# Mutations in an antibody Fv against a TfoX domain protein

The target was a TfoX C-terminal domain-containing protein.

Target sequence: MNSKRKLPTLSKRRKTLLNSPKNSGTEKFLSELSDLPNVGKVLERNLRQAGIETPEQLKRAGAKEAFLRIRLHADPDACLHMLYGIQGAIDGVPDKLLPDDIRQQLKAFYKTL

Starting Fv, numbered sequentially along each chain: VH: QVQLVQSGAEVKKPGASVKVSCKASGYSFTDHSINWMRQAPGQGLEWMGWINPFSGKTTYADKFQGRVTFTLDTSISTAYMELSRLRSDDTAVYYCARFALDRRIQFYFIEIWGQGTLVTVSS VL: DVVMTQSPLSLPVTLGQPASISCRSSQSLLFFGGIQVLHWYLQKPGQSPQLLIYLASNRASGVPDRFSGSGSGTDFTLKISRVEAEDVGVYYCMQGLHFPRTFGQGTKLEIK

The two are predicted to dock like this:
Amino acid sequence: MNSKRKLPTLSKRRKTLLNSPKNSGTEKFLSELSDLPNVGKVLERNLRQAGIETPEQLKRAGAKEAFLRIRLHADPDACLHMLYGIQGAIDGVPDKLLPDDIRQQLKAFYKTL
Amino acid sequence: QVQLVQSGAEVKKPGASVKVSCKASGYSFTDHSINWMRQAPGQGLEWMGWINPFSGKTTYADKFQGRVTFTLDTSISTAYMELSRLRSDDTAVYYCARFALDRRIQFYFIEIWGQGTLVTVSS
Amino acid sequence: DVVMTQSPLSLPVTLGQPASISCRSSQSLLFFGGIQVLHWYLQKPGQSPQLLIYLASNRASGVPDRFSGSGSGTDFTLKISRVEAEDVGVYYCMQGLHFPRTFGQGTKLEIK
Repeated sequence: MNSKRKLPTLSKRRKTLLNSPKNSGTEKFLSELSDLPNVGKVLERNLRQAGIETPEQLKRAGAKEAFLRIRLHADPDACLHMLYGIQGAIDGVPDKLLPDDIRQQLKAFYKTL
Repeated sequence: QVQLVQSGAEVKKPGASVKVSCKASGYSFTDHSINWMRQAPGQGLEWMGWINPFSGKTTYADKFQGRVTFTLDTSISTAYMELSRLRSDDTAVYYCARFALDRRIQFYFIEIWGQGTLVTVSS
Repeated sequence: DVVMTQSPLSLPVTLGQPASISCRSSQSLLFFGGIQVLHWYLQKPGQSPQLLIYLASNRASGVPDRFSGSGSGTDFTLKISRVEAEDVGVYYCMQGLHFPRTFGQGTKLEIK
């Protein structure tokens, strides 16, 4: 799949920068949580304190599970806005641009907590 | 190696306050939350709440809300628990404990406990 | 609050014989991915609690393989295949899924 992707600046990439074998055709490569949209210092720390250290681990967990892990281990009062931020990080979009049906599903989930 | 070392035993009168310290070593203090528990003589364990050393965020069990305060001094890797308006039924051993992470399962659990601090409240 | 109920509360055992402790929670301890948020601790006389089993079935570092845990949902069991003198103390289960976190009443294991 040859999708066009914005590369982060080399200064924002961590471990596999300049020393990785170059892949000629591919890609923006997001290796750190802070490279994801909506993931600032607070959310990154909450995710790490929930045992989620990489974008791949976050995508595998999904937003609902990641949010519950944060409430269990880092911030029991984590709010709905954070849940939207996590979903946006997974989907590669700012939280304000999440589709309304996704926001409603997350809100319904949040209300069961 | 990871250790939590608590302050020494205290004897207090009803109505006073007590502040128990919990000094951490062997890990990055802000990476893991500190839980507080107590155990009255001859009785079981009771969870009091926890504090996140990175954010300062606290959670208290409802039973202790309004009487207990968790604080930190991150410069010396130390957590504190202060319990006010002491009653005789607050006589207990107080424990701090830290989360550990199983990276394969990616889930935390309470593993490392301090040695405990006896607080005796008597007239 | 989630009530954790242990059985038996007193457990006299002959050295070398098996022992089994039950822990029942008033609510499910099942989390995403099949994770059971139930832990077992041993408090030896005069000591602080030490972790034996985490997440229902995982032995903590340094815990002998004669200890095993099992169970799911609301019903959990700790087993000791051959009781040794060093196993004396009070065993507690603890749930970590619901706030406040809660412990069972304890099971005092003694050598007959």

All structures and binding effects described here were computed, and none was measured.

(1) The first mutation changed heavy-chain Tyr108 to Asn. The tyrosine had rested against target Gln49, Ala50 and His73 and hydrogen-bonded to the Arg48 backbone. Computed binding went up, and this mutant became the template, the design to be mutated next. Asn108 hydrogen-bonded to target His73 and the Gln49 backbone, suggesting that a compact amide suited these polar partners, although heavy-chain Gln106 lost its bond to target Gln57.

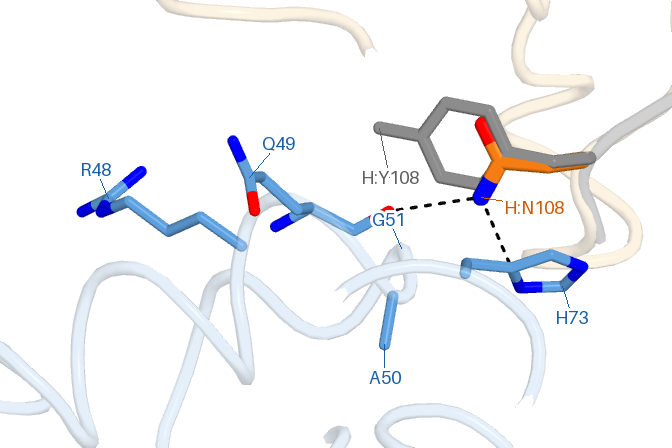
Heavy-chain Tyr108 to Asn beside target Arg48, Gln49 and His73, with the old side chain gray, the new one orange and the target blue. In every panel, a dashed line is a polar contact in that particular model; the text follows the consensus of the predictions, so the two can differ.

(2) Heavy-chain Phe107, which lay against target Arg69, Leu72 and His73, was changed to Lys. The mutant scored far below the template. Lysine formed a salt bridge with target Glu65, but this apparently could not repay the loss of the ring's contacts and the placing of a positive charge near Arg69.

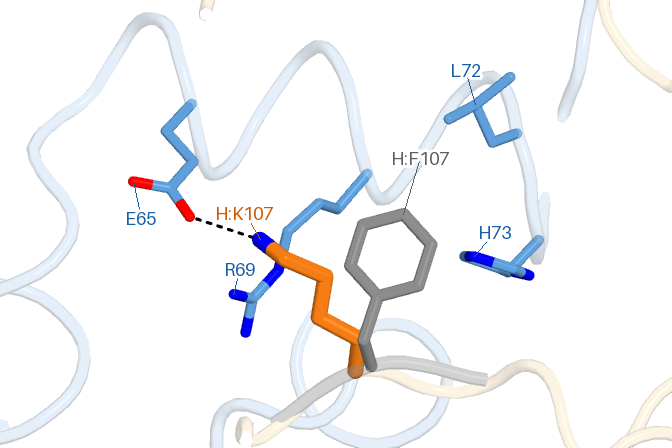
Heavy-chain Phe107 to Lys, with target Glu65, Arg69, Leu72 and His73.

(3) Changing heavy-chain Phe99 to Leu removed a ring that touched target His73. Computed binding stayed about level, and the template was kept. Leucine only grazed the histidine, so close contact here probably contributed little.

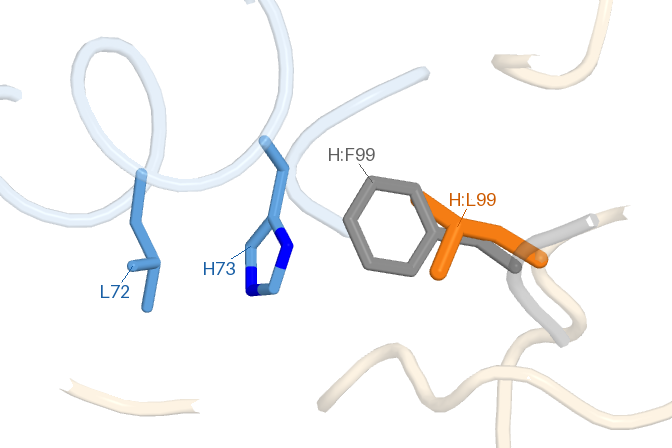
Heavy-chain Phe99 to Leu, with target Leu72 and His73.

(4) Heavy-chain Phe54 to Tyr added a hydroxyl to a ring lying against target Arg45. The mutant scored alongside the template and was not adopted. Tyrosine preserved that contact, while heavy-chain Thr30 lost a backbone hydrogen bond to the same arginine. The hydroxyl seemed to offer no advantage.

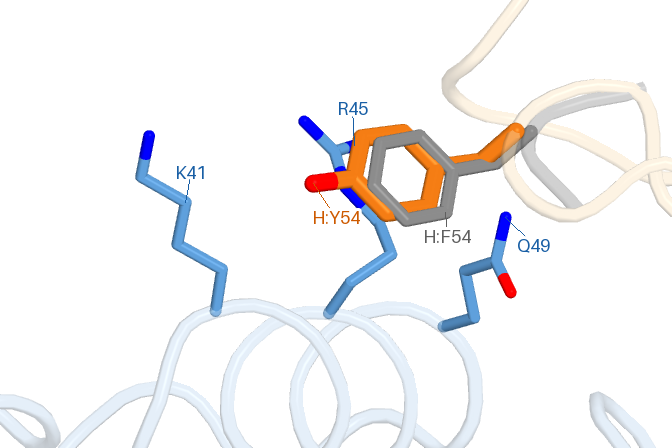
Heavy-chain Phe54 to Tyr, with target Lys41, Arg45 and Gln49.

(5) Heavy-chain Ile105, in glancing contact with target Arg69, was shortened to Val. The modelled interface was essentially unchanged, and isoleucine stayed. Valine was equally peripheral, which probably explained the tolerance.

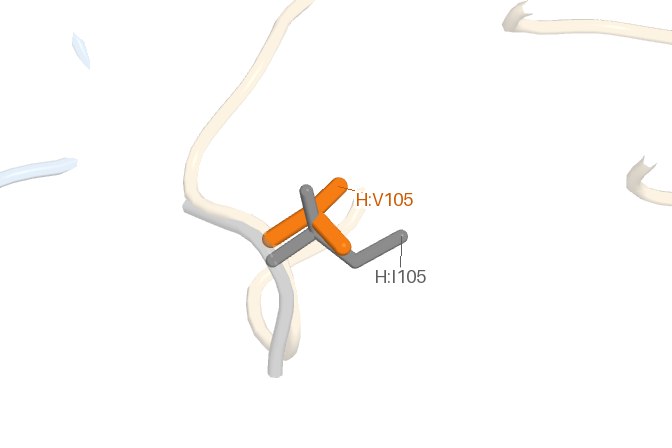
Heavy-chain Ile105 to Val, with no target residue near enough to show.

(6) Heavy-chain Phe107 to Gln put a neutral amide where the ring had met target Arg69, Leu72 and His73. Computed binding went down. Glutamine hydrogen-bonded to His73 but gave up the ring's packing, suggesting that a polar bond was a poor substitute for a broad nonpolar surface.

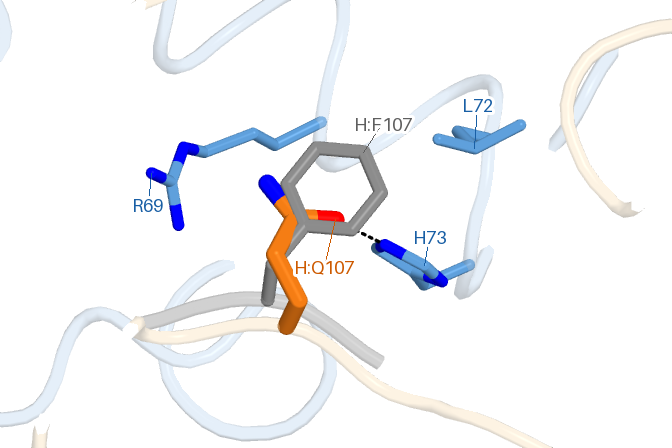
Heavy-chain Phe107 to Gln, with target Arg69, Leu72 and His73.

(7) Heavy-chain Arg103, which leaned on target Glu53 and formed a salt bridge with it, became Lys. The mutant was predicted to bind about as well as the template, which was retained. Lysine kept the salt bridge, so charge appeared to matter more than shape.

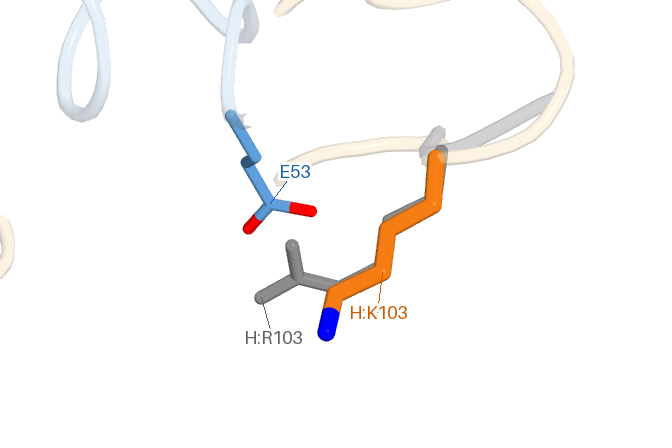
Heavy-chain Arg103 to Lys, with target Glu53.

(8) Light-chain Gly33 to Asn placed a side chain where there had been no lasting target contact. The modelled interface improved, and this mutant became the template. Asn33 settled against target Glu65 and hydrogen-bonded to it, while light-chain Phe32 gained contact with target Lys64. The benefit probably came from giving the carboxylate a hydrogen-bond donor and covering more of its helix.

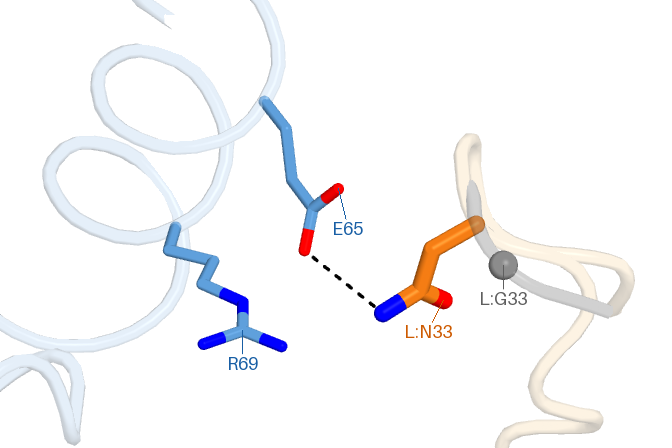
Light-chain Gly33 to Asn, with target Glu65 and Arg69.

(9) Heavy-chain Gln106 was shortened to Asn. The glutamine had lain along target Gln57 and hydrogen-bonded to it, while its backbone bonded to target Arg69. The mutant scored below the template. Asparagine kept the hydrogen bonds but lost the close fit against Gln57, implying that the extra methylene group mattered.

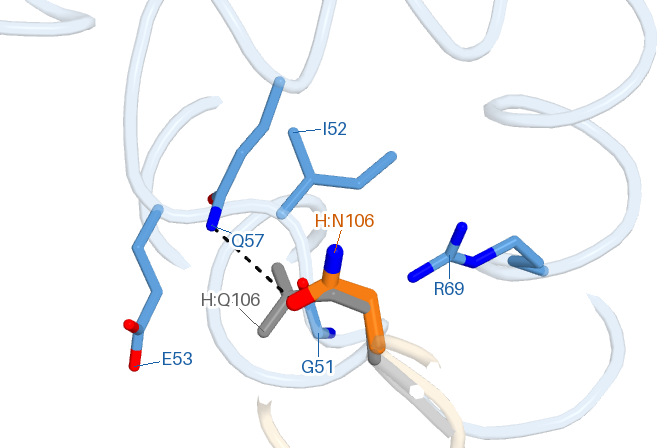
Heavy-chain Gln106 to Asn, with target Gly51, Gln57 and Arg69.

(10) Heavy-chain Phe107 to Met exchanged the ring, now touching target Leu72 and His73, for a flexible nonpolar chain. The modelled interface deteriorated. Methionine lay against target Arg69 instead, and light-chain Phe31 and Phe99 lost contact with target Glu65 and Leu72, respectively. Hydrophobicity alone seemed insufficient without the flat, rigid ring.

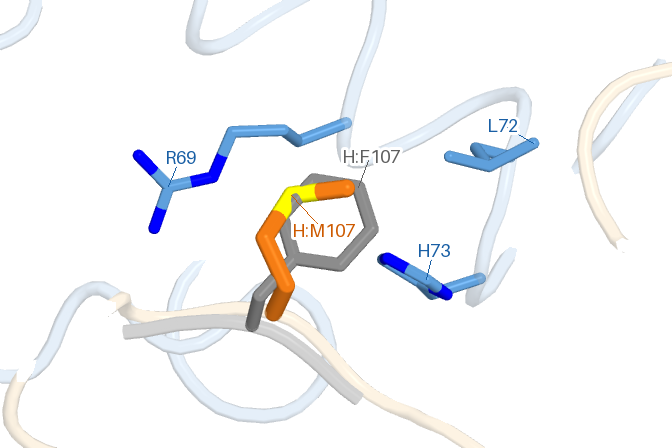
Heavy-chain Phe107 to Met, with target Arg69, Leu72 and His73.

(11) Heavy-chain Trp50, which spanned target Leu72, His73, Ala74 and Pro76, was changed to Ser. This mutant was predicted to bind worse. Serine made no persistent contact, presumably being too small to cover the helix end and adjoining loop. A new hydrogen bond from heavy-chain Ser33 to the target His73 backbone did not compensate.

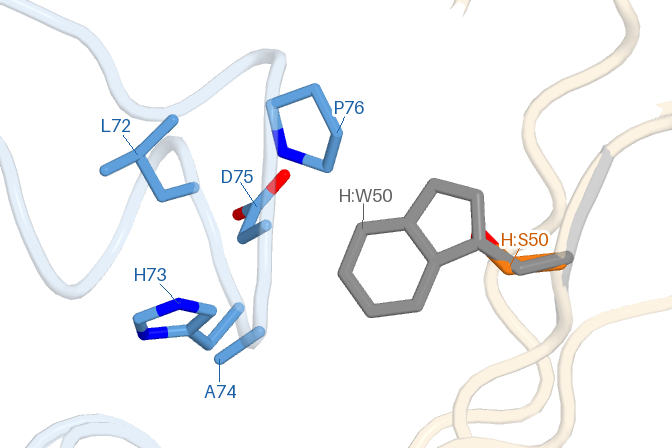
Heavy-chain Trp50 to Ser, with target Leu72 through Pro76.

(12) Heavy-chain Gln106 to Tyr replaced the amide bonded to target Gln57 with an aromatic ring. Computed binding went down sharply. Tyrosine still touched Gln57 and kept the backbone bond to target Arg69, but the side-chain hydrogen bond disappeared. That loss, perhaps compounded by bulk, was the likely cause.

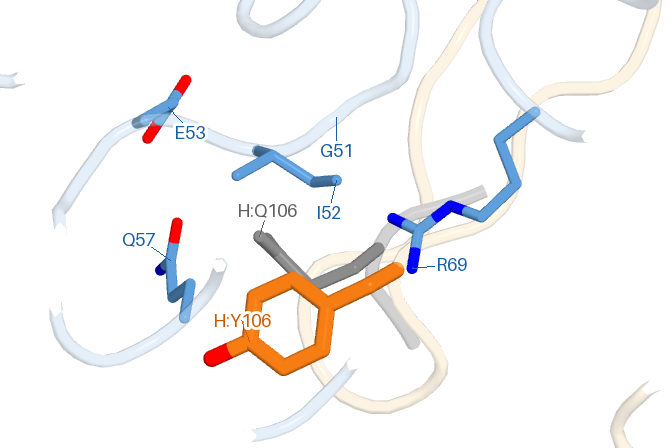
Heavy-chain Gln106 to Tyr, with target Gly51, Gln57 and Arg69.

(13) Heavy-chain Phe107, seated against target Leu72 and His73, was changed to Arg. The modelled interface deteriorated severely. Arginine found no stable partner, and light-chain residues 31 to 33 lost contacts with target Lys64 and Glu65. As with lysine, positive charge seemed to add to the cost of removing the ring.

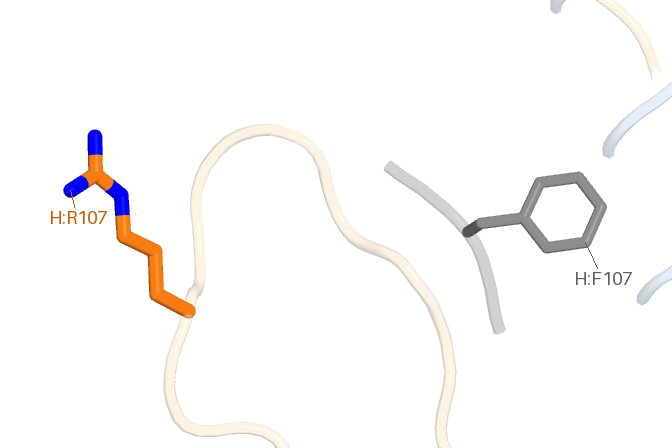
Heavy-chain Phe107 to Arg, with the old binder overlaid on the new pose and no target residue near enough to show.

(14) Heavy-chain Gln106 to Leu substituted a similarly sized nonpolar residue for the hydrogen-bonding partner of target Gln57. The mutant scored far below the template. Like tyrosine, leucine touched Gln57 without bonding to it, and light-chain Asn33 also fitted less closely against target Glu65. Since asparagine had kept the bond and cost less, the missing amide seemed a better explanation than bulk.

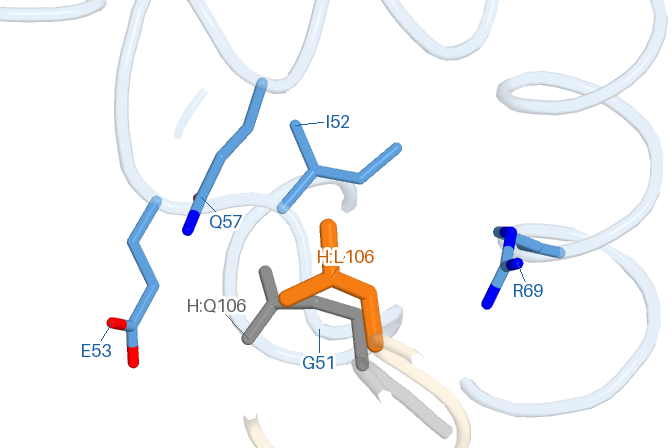
Heavy-chain Gln106 to Leu, with target Gly51, Gln57 and Arg69.

(15) Heavy-chain Ser33, which only brushed target His73, was changed to Pro. The mutant was predicted to bind better and became the template. Proline nestled against target Gln49, and heavy-chain Phe54 gained contact with target Val42. The small ring probably filled spare room and may also have steadied the backbone.

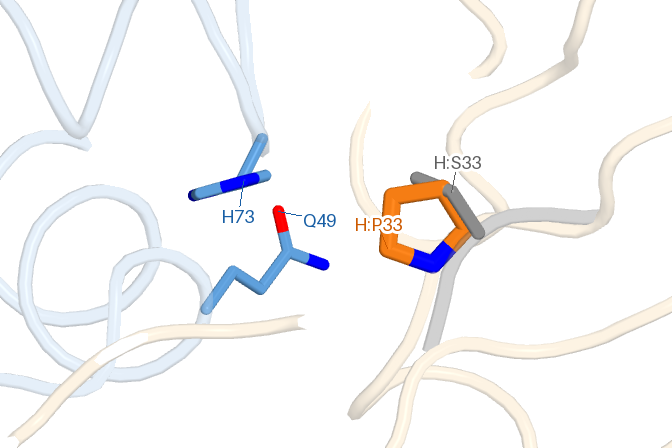
Heavy-chain Ser33 to Pro, with target Gln49 and His73.

(16) Heavy-chain Pro33 to Tyr enlarged the residue touching target Gln49. Computed binding went down steeply. Tyrosine reached target Gln49, His73 and Ala74 and hydrogen-bonded to the Ala74 backbone, while heavy-chain Lys57 gained a salt bridge to target Asp77. However, heavy-chain Trp50 and Phe99 lost contact with target Ala74 and His73, respectively, and heavy-chain Thr30 lost a bond to target Arg45. The large ring apparently made its contacts by crowding its neighbours.

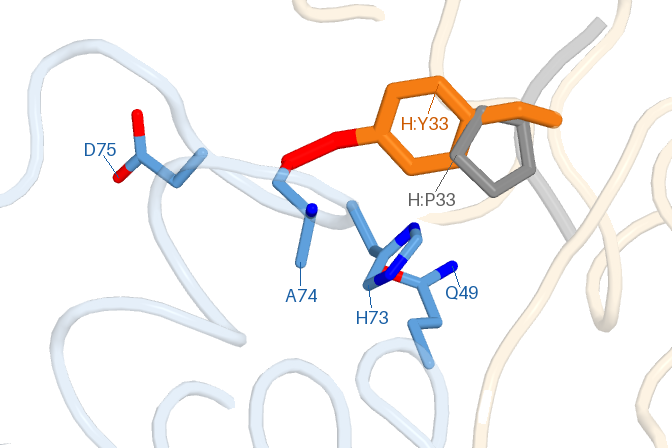
Heavy-chain Pro33 to Tyr, with target Gln49, His73 and Ala74.

(17) Heavy-chain Leu101, resting on target Gly51, was changed to Val. The mutant scored about level with the template and was not carried forward. Valine still covered Gly51, with contacts gained and lost elsewhere, so either aliphatic side chain seemed adequate.

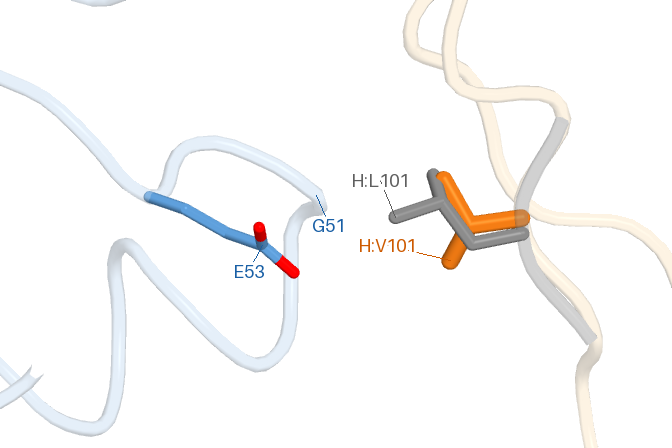
Heavy-chain Leu101 to Val, with target Gly51 and Glu53.

The best design was mutant 15, which combined heavy-chain Tyr108 to Asn, light-chain Gly33 to Asn and heavy-chain Ser33 to Pro. It was predicted to bind far better than the starting Fv, and its interface was modelled with confidence.

Final sequence: VH: QVQLVQSGAEVKKPGASVKVSCKASGYSFTDHPINWMRQAPGQGLEWMGWINPFSGKTTYADKFQGRVTFTLDTSISTAYMELSRLRSDDTAVYYCARFALDRRIQFNFIEIWGQGTLVTVSS VL: DVVMTQSPLSLPVTLGQPASISCRSSQSLLFFNGIQVLHWYLQKPGQSPQLLIYLASNRASGVPDRFSGSGSGTDFTLKISRVEAEDVGVYYCMQGLHFPRTFGQGTKLEIK

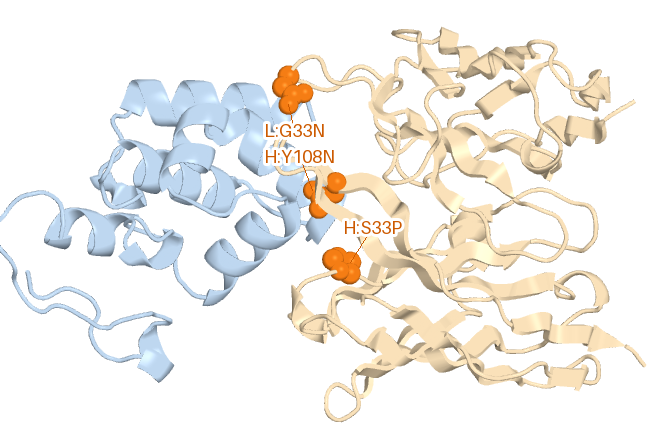
The final complex, with the target pale blue, the binder pale orange and side chains that differ from the start as orange spheres.

Against this target, the predictions favored aromatic rings at heavy-chain 107 and 50, covering the surface from target Arg69 to Pro76. They favored amides opposite polar partners: heavy-chain Gln106 at target Gln57, heavy-chain Asn108 at target His73 and the Gln49 backbone, and light-chain Asn33 at target Glu65. A compact proline suited heavy-chain 33, while heavy-chain 54, 99, 101, 103 and 105 tolerated the conservative mutations tried. Computed binding fell when heavy-chain Phe107 or Trp50 lost its ring or Gln106 was shortened. The changes most to be avoided, all in the heavy chain, were positive charge at 107, loss of the amide at 106 and a bulky ring at 33.